Engineer: How does an antibody grip a surface where exposed hydrophobic side chains lie among charges of both signs? The target is the YcgL domain-containing protein PMI1171 from Proteus mirabilis.

Target sequence: MKMICAIYRSTKRDQTYLYIEKKDDFSRIPEELLQSFGEPQFAMLLDLAQRQRLANADIEKVKQALTDQGFYLQVPPPVESMLNAYLDELKNSEKTE

Starting Fv, numbered sequentially along each chain: VH: EVQLVQSGAEVKKPGASVKVSCKASGYTFTKYNMHWVRQAPGQGLEWIGYIFPKTGGTTYRRKFQGRVTMTADTSTSTVYMELSSLRSEDTAVYYCARVRDGEAGFGYWGQGTLVTVSS VL: DVQVTQSPSSLSASVGDRVTITCRSSQSSEESIVDLFFSWYLHKPGKAPQLLIYENDDRASGVPDRFSGSGSGTDFTLTISSLQPEDFATYYCQQDYSPSYTFGQGTKVEIK

Structure prediction before any mutation:
Amino acid sequence: MKMICAIYRSTKRDQTYLYIEKKDDFSRIPEELLQSFGEPQFAMLLDLAQRQRLANADIEKVKQALTDQGFYLQVPPPVESMLNAYLDELKNSEKTE
Amino acid sequence: EVQLVQSGAEVKKPGASVKVSCKASGYTFTKYNMHWVRQAPGQGLEWIGYIFPKTGGTTYRRKFQGRVTMTADTSTSTVYMELSSLRSEDTAVYYCARVRDGEAGFGYWGQGTLVTVSS
Amino acid sequence: DVQVTQSPSSLSASVGDRVTITCRSSQSSEESIVDLFFSWYLHKPGKAPQLLIYENDDRASGVPDRFSGSGSGTDFTLTISSLQPEDFATYYCQQDYSPSYTFGQGTKVEIK
């Protein structure tokens, strides 16, 4: 059993990737998503059935999204979340339990 | 029904440029990449590049970088491929091509445009 | 650029014969997490190419069962199980790899 997807990198947004069912075919991607994503730069084809995990995405969520809607959008973690973690670290350093 | 209709045959001299058109119909033009492929007489198929019509973004085979320009006009659903500084080895039939729905290879092809470069 | 070597360059066969055509990529799949994928096309003079196989072993819509694709790693094969009169043509493999999308040199299948 195989499950091949095409992965495209965003030209507008860092560390942002779009997984689609078939290379060159963006017909299942919402118009607003395509506008915000920018020019899709082809990265690779990947057989998801040959893998147990992905480096930067939950492979089961990717498979489900491809099945349900025909695409999966991989985004980086929010900057605000990273800032909050850093600020929490500073607060813990200044105060002892 | 998906159709790709190309402009007619061209005869050019070395050093000139040629602009071949490919008018698309029967699908959402901005949702698919359009590829160009050529075949010189007695030679195999050769991929040139593609354009994403929604943004005009292009990817060219390295061999053609600097000589090829692809553009798209979304108001007429037409892709253009311009090849400059023509040489005799650029004599070929030029095709536009698109993937077929649900398939990963080029299932839709234009009828081809013969470009002849001769003195 | 990736090199794609197709063999044989030509062959002679009779209707009903089993025909095999092979493509090899210079790109190694074992040195990368990237899978290698090939398409196969049939081409007759004066006509546009016709897609036969995509993603190594999927038949394109309307392509008869006698056409099948197989292979792994860097070696891929098109098989025609029982050659028909309309199958005398030139066949091309293509590796689906941007920015080269390299075609093999072609295999001309001629009537014996």
């Amino acid at each position: 059993m195989k499950m091949i997807c095409a992965i495209y990198r965003s030209t507008k947004r860092d560390q942002t990737y779009l997984y689609i069912e078939k290379k060159d075919d963006f017909s299942r991607i919402p118009e607003e998503l395509l506008q915000s994503f920018g020019e899709p730069q082809f990265a690779m084809l990947l057989d998801l059935a040959q893998r147990q995990r992905l480096a930067n995405a939950d492979i089961e969520k990717v498979k489900q999204a491809l099945t349900d809607q025909g695409f999966y959008l991989q985004v980086p973690p929010p900057v605000e979340s990273m800032l909050n973690a850093y600020l929490d670290e500073l607060k813990n350093s200044e105060k002892t339990e | 029904e998906v159709q790709l209709v190309q402009s007619g045959a061209e005869v050019k001299k070395p050093g000139a440029s040629v602009k071949v058109s490919c008018k698309a119909s029967g699908y959402t033009f901005t949702k698919y990449n359009m590829h160009w492929v050529r075949q010189a007489p007695g030679q195999g198929l050769e991929w040139i590049g593609y354009i994403f019509p929604k943004t005009g973004g292009t990817t060219y085979r390295r061999k053609f970088q600097g000589r090829v320009t692809m553009t798209a006009d979304t108001s007429t659903s037409t892709v253009y491929m311009e090849l400059s500084s023509l040489r005799s080895e650029d004599t070929a039939v030029y095709y536009c091509a698109r993937v077929r729905d649900g398939e990963a290879g080029f299932g839709y092809w234009g009828q081809g445009t013969l470009v002849t470069v001769s003195s | 650029d990736v090199q794609v070597t197709q063999s044989p360059s030509s062959l002679s066969a009779s209707v009903g014969d089993r025909v095999t055509i092979t493509c090899r990529s210079s790109q190694s799949s074992e040195e990368s997490i990237v899978d290698l994928f090939f398409s196969w096309y049939l081409h007759k003079p004066g006509k546009a190419p016709q897609l036969l196989i995509y993603e190594n072993d999927d038949r394109a819509s309307g392509v008869p069962d006698r056409f099948s694709g197989s292979g792994s790693g860097t070696d891929f094969t098109l098989t025609i199980s029982s050659l028909q009169p309309e199958d005398f043509a030139t066949y091309y493999c293509q590796q689906d790899y941007s920015p080269s999308y390299t075609f093999g040199q072609g295999t001309k299948v001629e009537i014996k």

Analyst: It has to cover the nonpolar patches without stranding polar groups. All structures and binding outcomes here are computed predictions, not measurements. Each design is ranked against the parent, the best design so far.

Engineer: What does VL D96K do? Asp96, in CDR-L3, rests against target Lys23.

Analyst: Predicted affinity falls sharply. No reliable pose emerges, but placing one lysine against another probably causes repulsion.

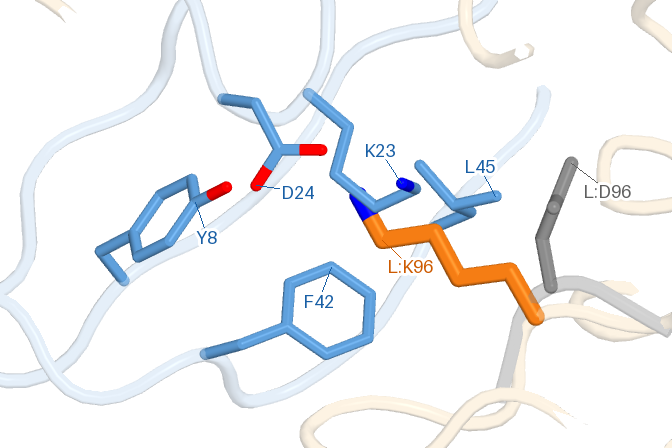
VL D96K overlaid on the parent's pose near target Lys23 and Asp24, with the old side chain gray, the new one orange and target residues blue. Each close-up shows one of several predicted models, with close polar atoms joined by dashes; some don't hold up in repeat predictions, and the text doesn't count them.

Engineer: And VL E55F? In CDR-L2, Glu55 forms a salt bridge with target Lys22, touches Ile4 and hydrogen-bonds through its backbone to Lys2.

Analyst: It is predicted to bind much more weakly. Phenylalanine keeps the target Lys2 and Ile4 contacts and reaches Leu45, while several VH contacts shift. The extra packing apparently cannot repay the lost salt bridge.

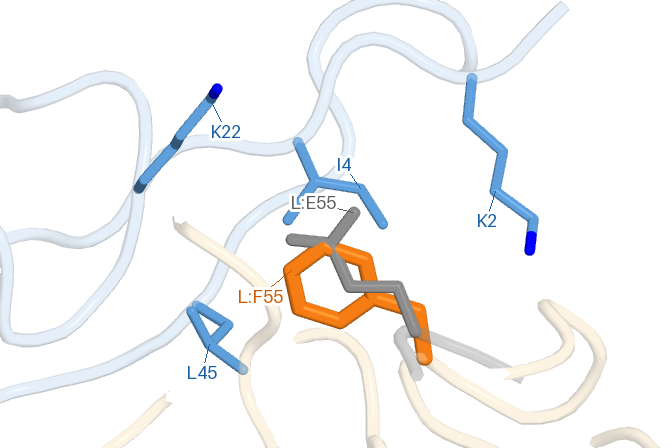
VL E55F with target Lys2, Ile4, Lys22 and Leu45.

Engineer: What about VH V99E + VL D35N? Val99 in CDR-H3 touches target Asp24. Asp35 in CDR-L1 pairs with target Arg51 and hydrogen-bonds to the Asp47 backbone.

Analyst: The predicted effect is strongly negative, with no dependable pose. One replacement puts an acid beside an acid and the other removes a salt bridge's charge, so either could be responsible.

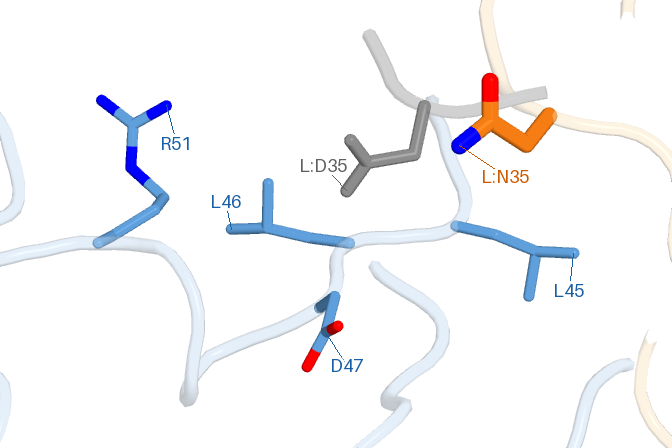
VL D35N with target Leu45, Asp47 and Arg51.

Engineer: VH Asn33, in CDR-H1, hydrogen-bonds to target Asp24 through both backbone and side chain. How does N33L fare?

Analyst: It is predicted to diminish binding greatly. The pose is uncertain, but leucine cannot offer a side-chain hydrogen bond, which likely leaves the carboxylate short of a partner.

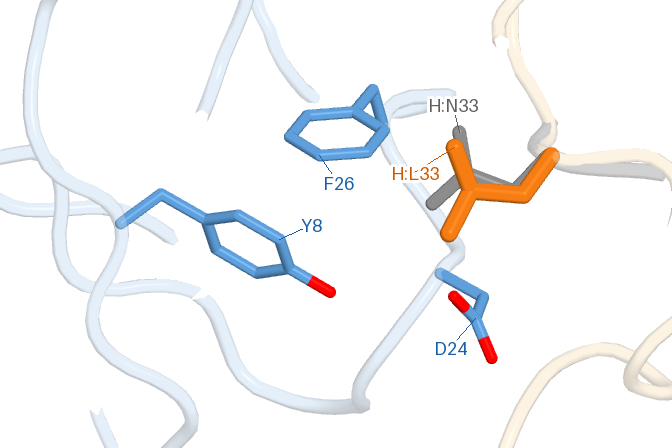
VH N33L overlaid on the parent's pose near target Tyr8, Asp24 and Phe26.

Engineer: VL V34A trims a CDR-L1 side chain lying against target Met44. What follows?

Analyst: Predicted affinity rises, and this becomes the parent. Alanine still touches Met44, VL Ile33 joins it, and VL Asp35 gains a backbone-to-backbone hydrogen bond with target Leu45. A smaller side chain may let the loop settle against the target's strand.

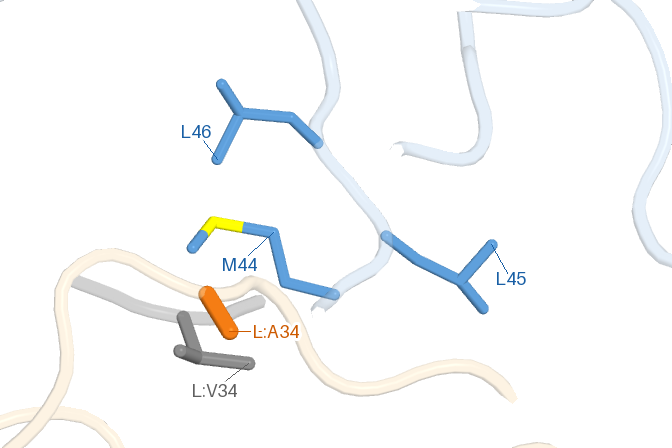
VL V34A with target Met44, Leu45 and Leu46.

Engineer: Next door, VL Ile33 now touches target Met44, and its backbone bonds to Arg51. What does I33D do?

Analyst: Predicted binding is essentially unchanged, so the parent stays. Aspartate only grazes those residues, while VH Lys31 gains a salt bridge to target Glu31. The isoleucine's packing seems dispensable.

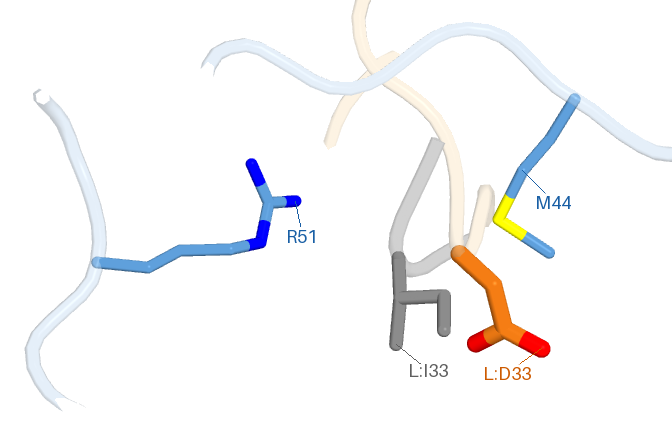
VL I33D with target Met44 and Arg51.

Engineer: Suppose VH Asn33, the partner of target Asp24, takes a small polar replacement, N33S?

Analyst: The modelled interface deteriorates severely. The backbone bond survives, but the side-chain bond disappears. Serine is probably too short to reproduce it.

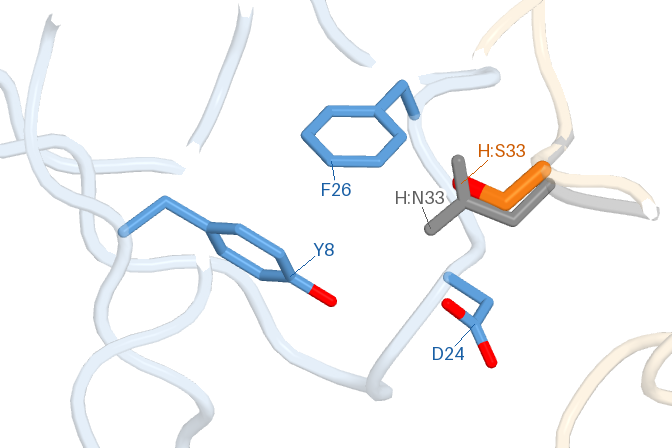
VH N33S with target Tyr8, Asp24 and Phe26.

Engineer: How about VH G102V + VL S98Q? Gly102 in CDR-H3 just brushes target Lys22 and Asp25, and Ser98 in CDR-L3 lies against target Phe42.

Analyst: Predicted affinity falls steeply, and no trustworthy pose remains. Both replacements add bulk, so crowding is plausible, but their effects cannot be separated.

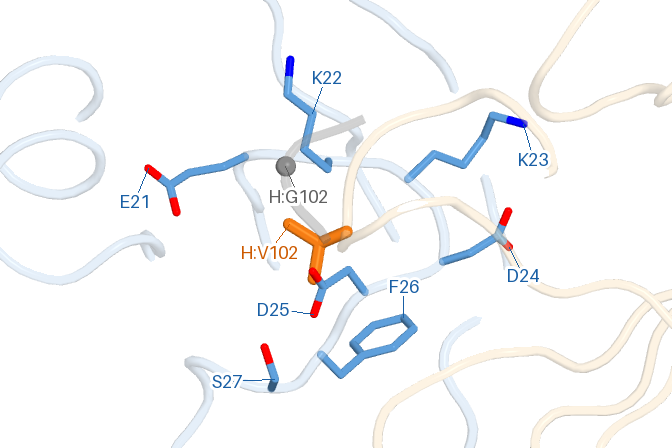
VH G102V overlaid on the parent's pose near target Lys22, Asp24 and Asp25.

Engineer: VL Leu36, in CDR-L1, makes no lasting contact with the target. What happens with L36E?

Analyst: It is predicted to boost binding and joins V34A in the parent. Glutamate makes no stable contact either. Elsewhere, VL Asp96 gains a salt bridge to target Lys23, VL Ser98 trades target Phe42 for a backbone bond to Lys23, and VH Lys54 bonds to target Gln35. The effect looks indirect, and the contacts do not reveal its cause.

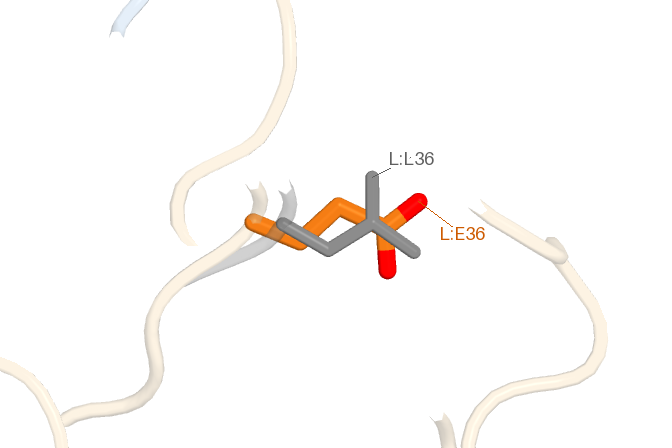
VL L36E, with no target residue near enough to show.

Engineer: What of VH K31N? In CDR-H1, Lys31 lies against target Phe26, Ser27 and Leu34, and hydrogen-bonds to the backbones of Phe26 and Ile29.

Analyst: This design is predicted to bind far more weakly. Asparagine keeps the Phe26 backbone bond and Ser27 contact but loses the rest, and neighbouring VH Tyr32 lets go of target Ser27. Lysine's reach appears to matter.

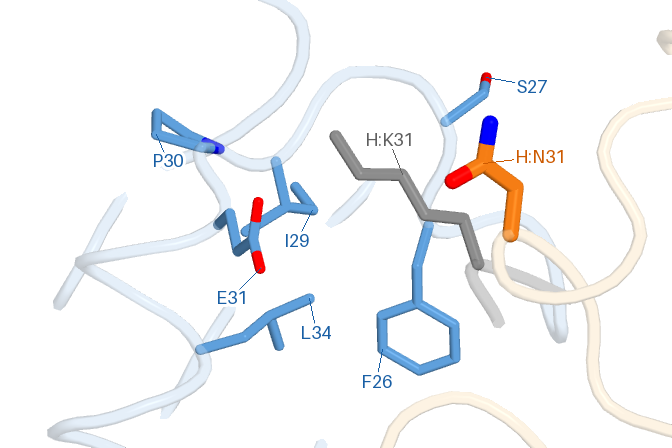
VH K31N with target Phe26, Ser27, Ile29 and Leu34.

Engineer: And VH K31S, replacing that same lysine against target Phe26 and Leu34?

Analyst: The predicted effect is negative, though less severe. Serine keeps the same contacts as asparagine. Both presumably lack the long aliphatic stem for packing and the amine that reaches target Ile29.

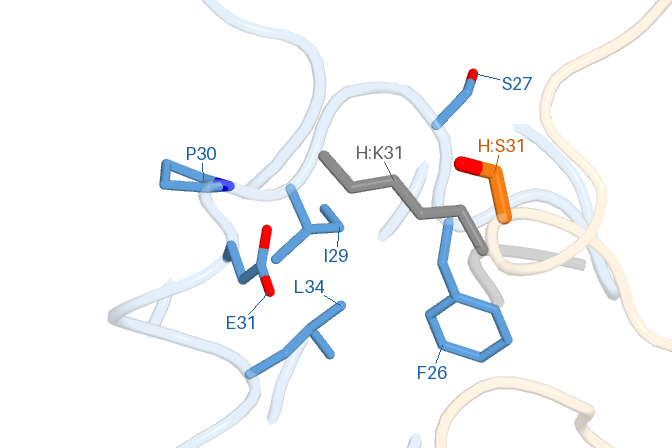
VH K31S with target Phe26, Ser27, Ile29 and Leu34.

Engineer: What does VL I33D + Y97S give? Ile33 contacts target Met44 and Arg51, while Tyr97 in CDR-L3 has no consistent target partner.

Analyst: The modelled interface improves, and both replacements enter the parent. Asp33 keeps only the backbone bond to Arg51, Ser97 meets target Leu45, and VL Tyr101 settles against target Asp24. VL Asp96 swaps its salt bridge with target Lys23 for a backbone bond. Removing the ring may let CDR-L3 sit closer, but I33D alone was neutral in a different parent, so Y97S cannot take sole credit.

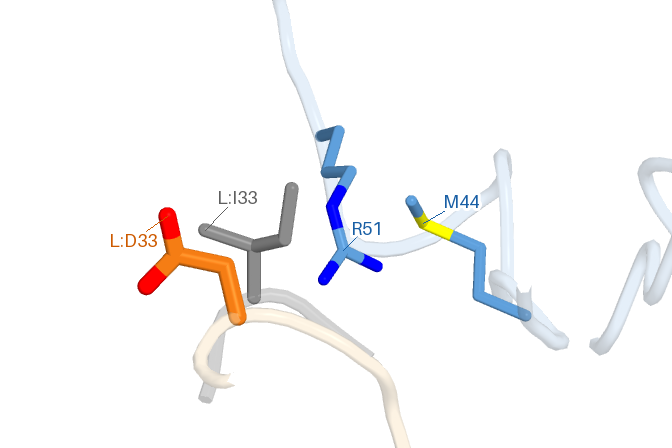
VL I33D, from the paired replacement, with target Met44 and Arg51.

Engineer: VL Phe37, in CDR-L1, covers target Ile4 and Leu45. What about F37S?

Analyst: Predicted affinity holds about level, and the parent is kept. Serine scarcely reaches Leu45, while VL Asp35 gains contact with target Asp47. The contacts do not explain why losing the ring costs so little.

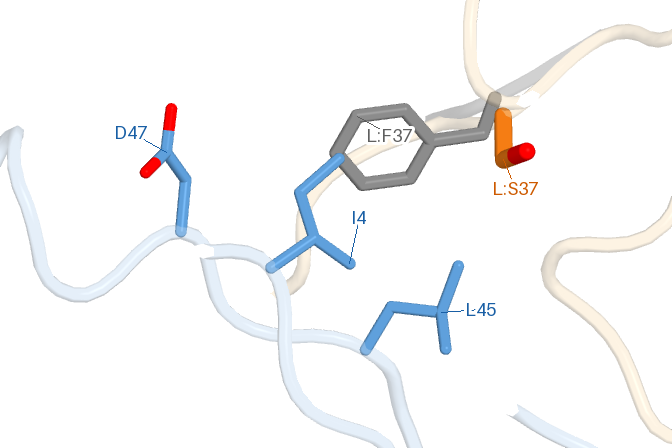
VL F37S with target Ile4, Leu45 and Asp47.

Engineer: How does VH N33E compare, where Asn33 hydrogen-bonds to target Asp24?

Analyst: It is predicted to diminish binding. Glutamate keeps the backbone bond and adds contact with target Phe26, but brings negative charge beside Asp24, and VL contacts with target Lys23 rearrange. As with leucine and serine, the missing side-chain bond is the likely common cost.

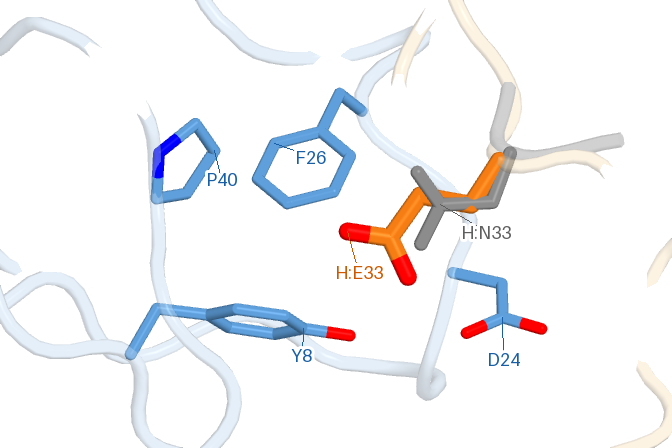
VH N33E with target Tyr8, Asp24, Phe26 and Pro40.

Engineer: And VL E30S, at a CDR-L1 glutamate with no persistent target contact?

Analyst: The predicted effect is neutral, so the parent stands. Serine does not engage the target either, suggesting that this side chain contributes little.

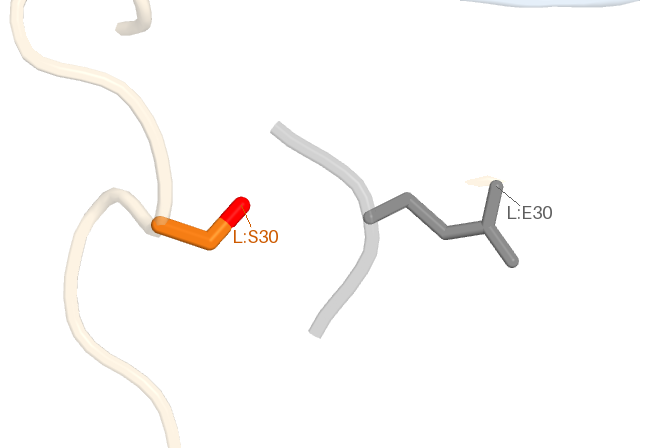
VL E30S, with the parent overlaid on the new pose and no target residue near enough to show.

Engineer: Which design ranks highest overall?

Analyst: The one carrying VL I33D + V34A + L36E + Y97S. It is predicted to bind far more tightly than the start, with a confidently modelled interface.

Its sequence: VH: EVQLVQSGAEVKKPGASVKVSCKASGYTFTKYNMHWVRQAPGQGLEWIGYIFPKTGGTTYRRKFQGRVTMTADTSTSTVYMELSSLRSEDTAVYYCARVRDGEAGFGYWGQGTLVTVSS VL: DVQVTQSPSSLSASVGDRVTITCRSSQSSEESDADEFFSWYLHKPGKAPQLLIYENDDRASGVPDRFSGSGSGTDFTLTISSLQPEDFATYYCQQDSSPSYTFGQGTKVEIK

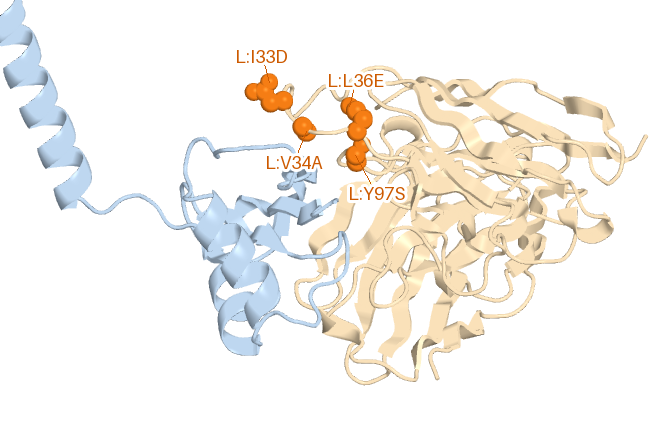
The whole final complex, with the target pale blue, the binder pale orange and side chains that differ from the start as orange spheres.

Engineer: What does this target want from a binder?

Analyst: In VH, the predictions favor a long lysine at 31, lying across target Phe26 and Leu34, and asparagine at 33, bonding to target Asp24. VH His35 and VL Tyr101 also bond to that aspartate, and VH Phe52 covers the nearby hydrophobic patch, though no design varies those three.

In VL, they favor acids facing the target's basic residues: Glu55 at Lys22, Asp96 near Lys23 and, less certainly, Asp35 at Arg51. They also favor a small alanine at 34 against target Met44, glutamate at 36, and Asp33 together with Ser97. VL positions 30 and 37 tolerate serine.

They argue against shortening VH Lys31, giving up the amide of VH Asn33, reversing the charge at VL 96 or trading the VL Glu55 salt bridge for a ring. Enlarging VH Gly102 and VL Ser98 together is also disfavored.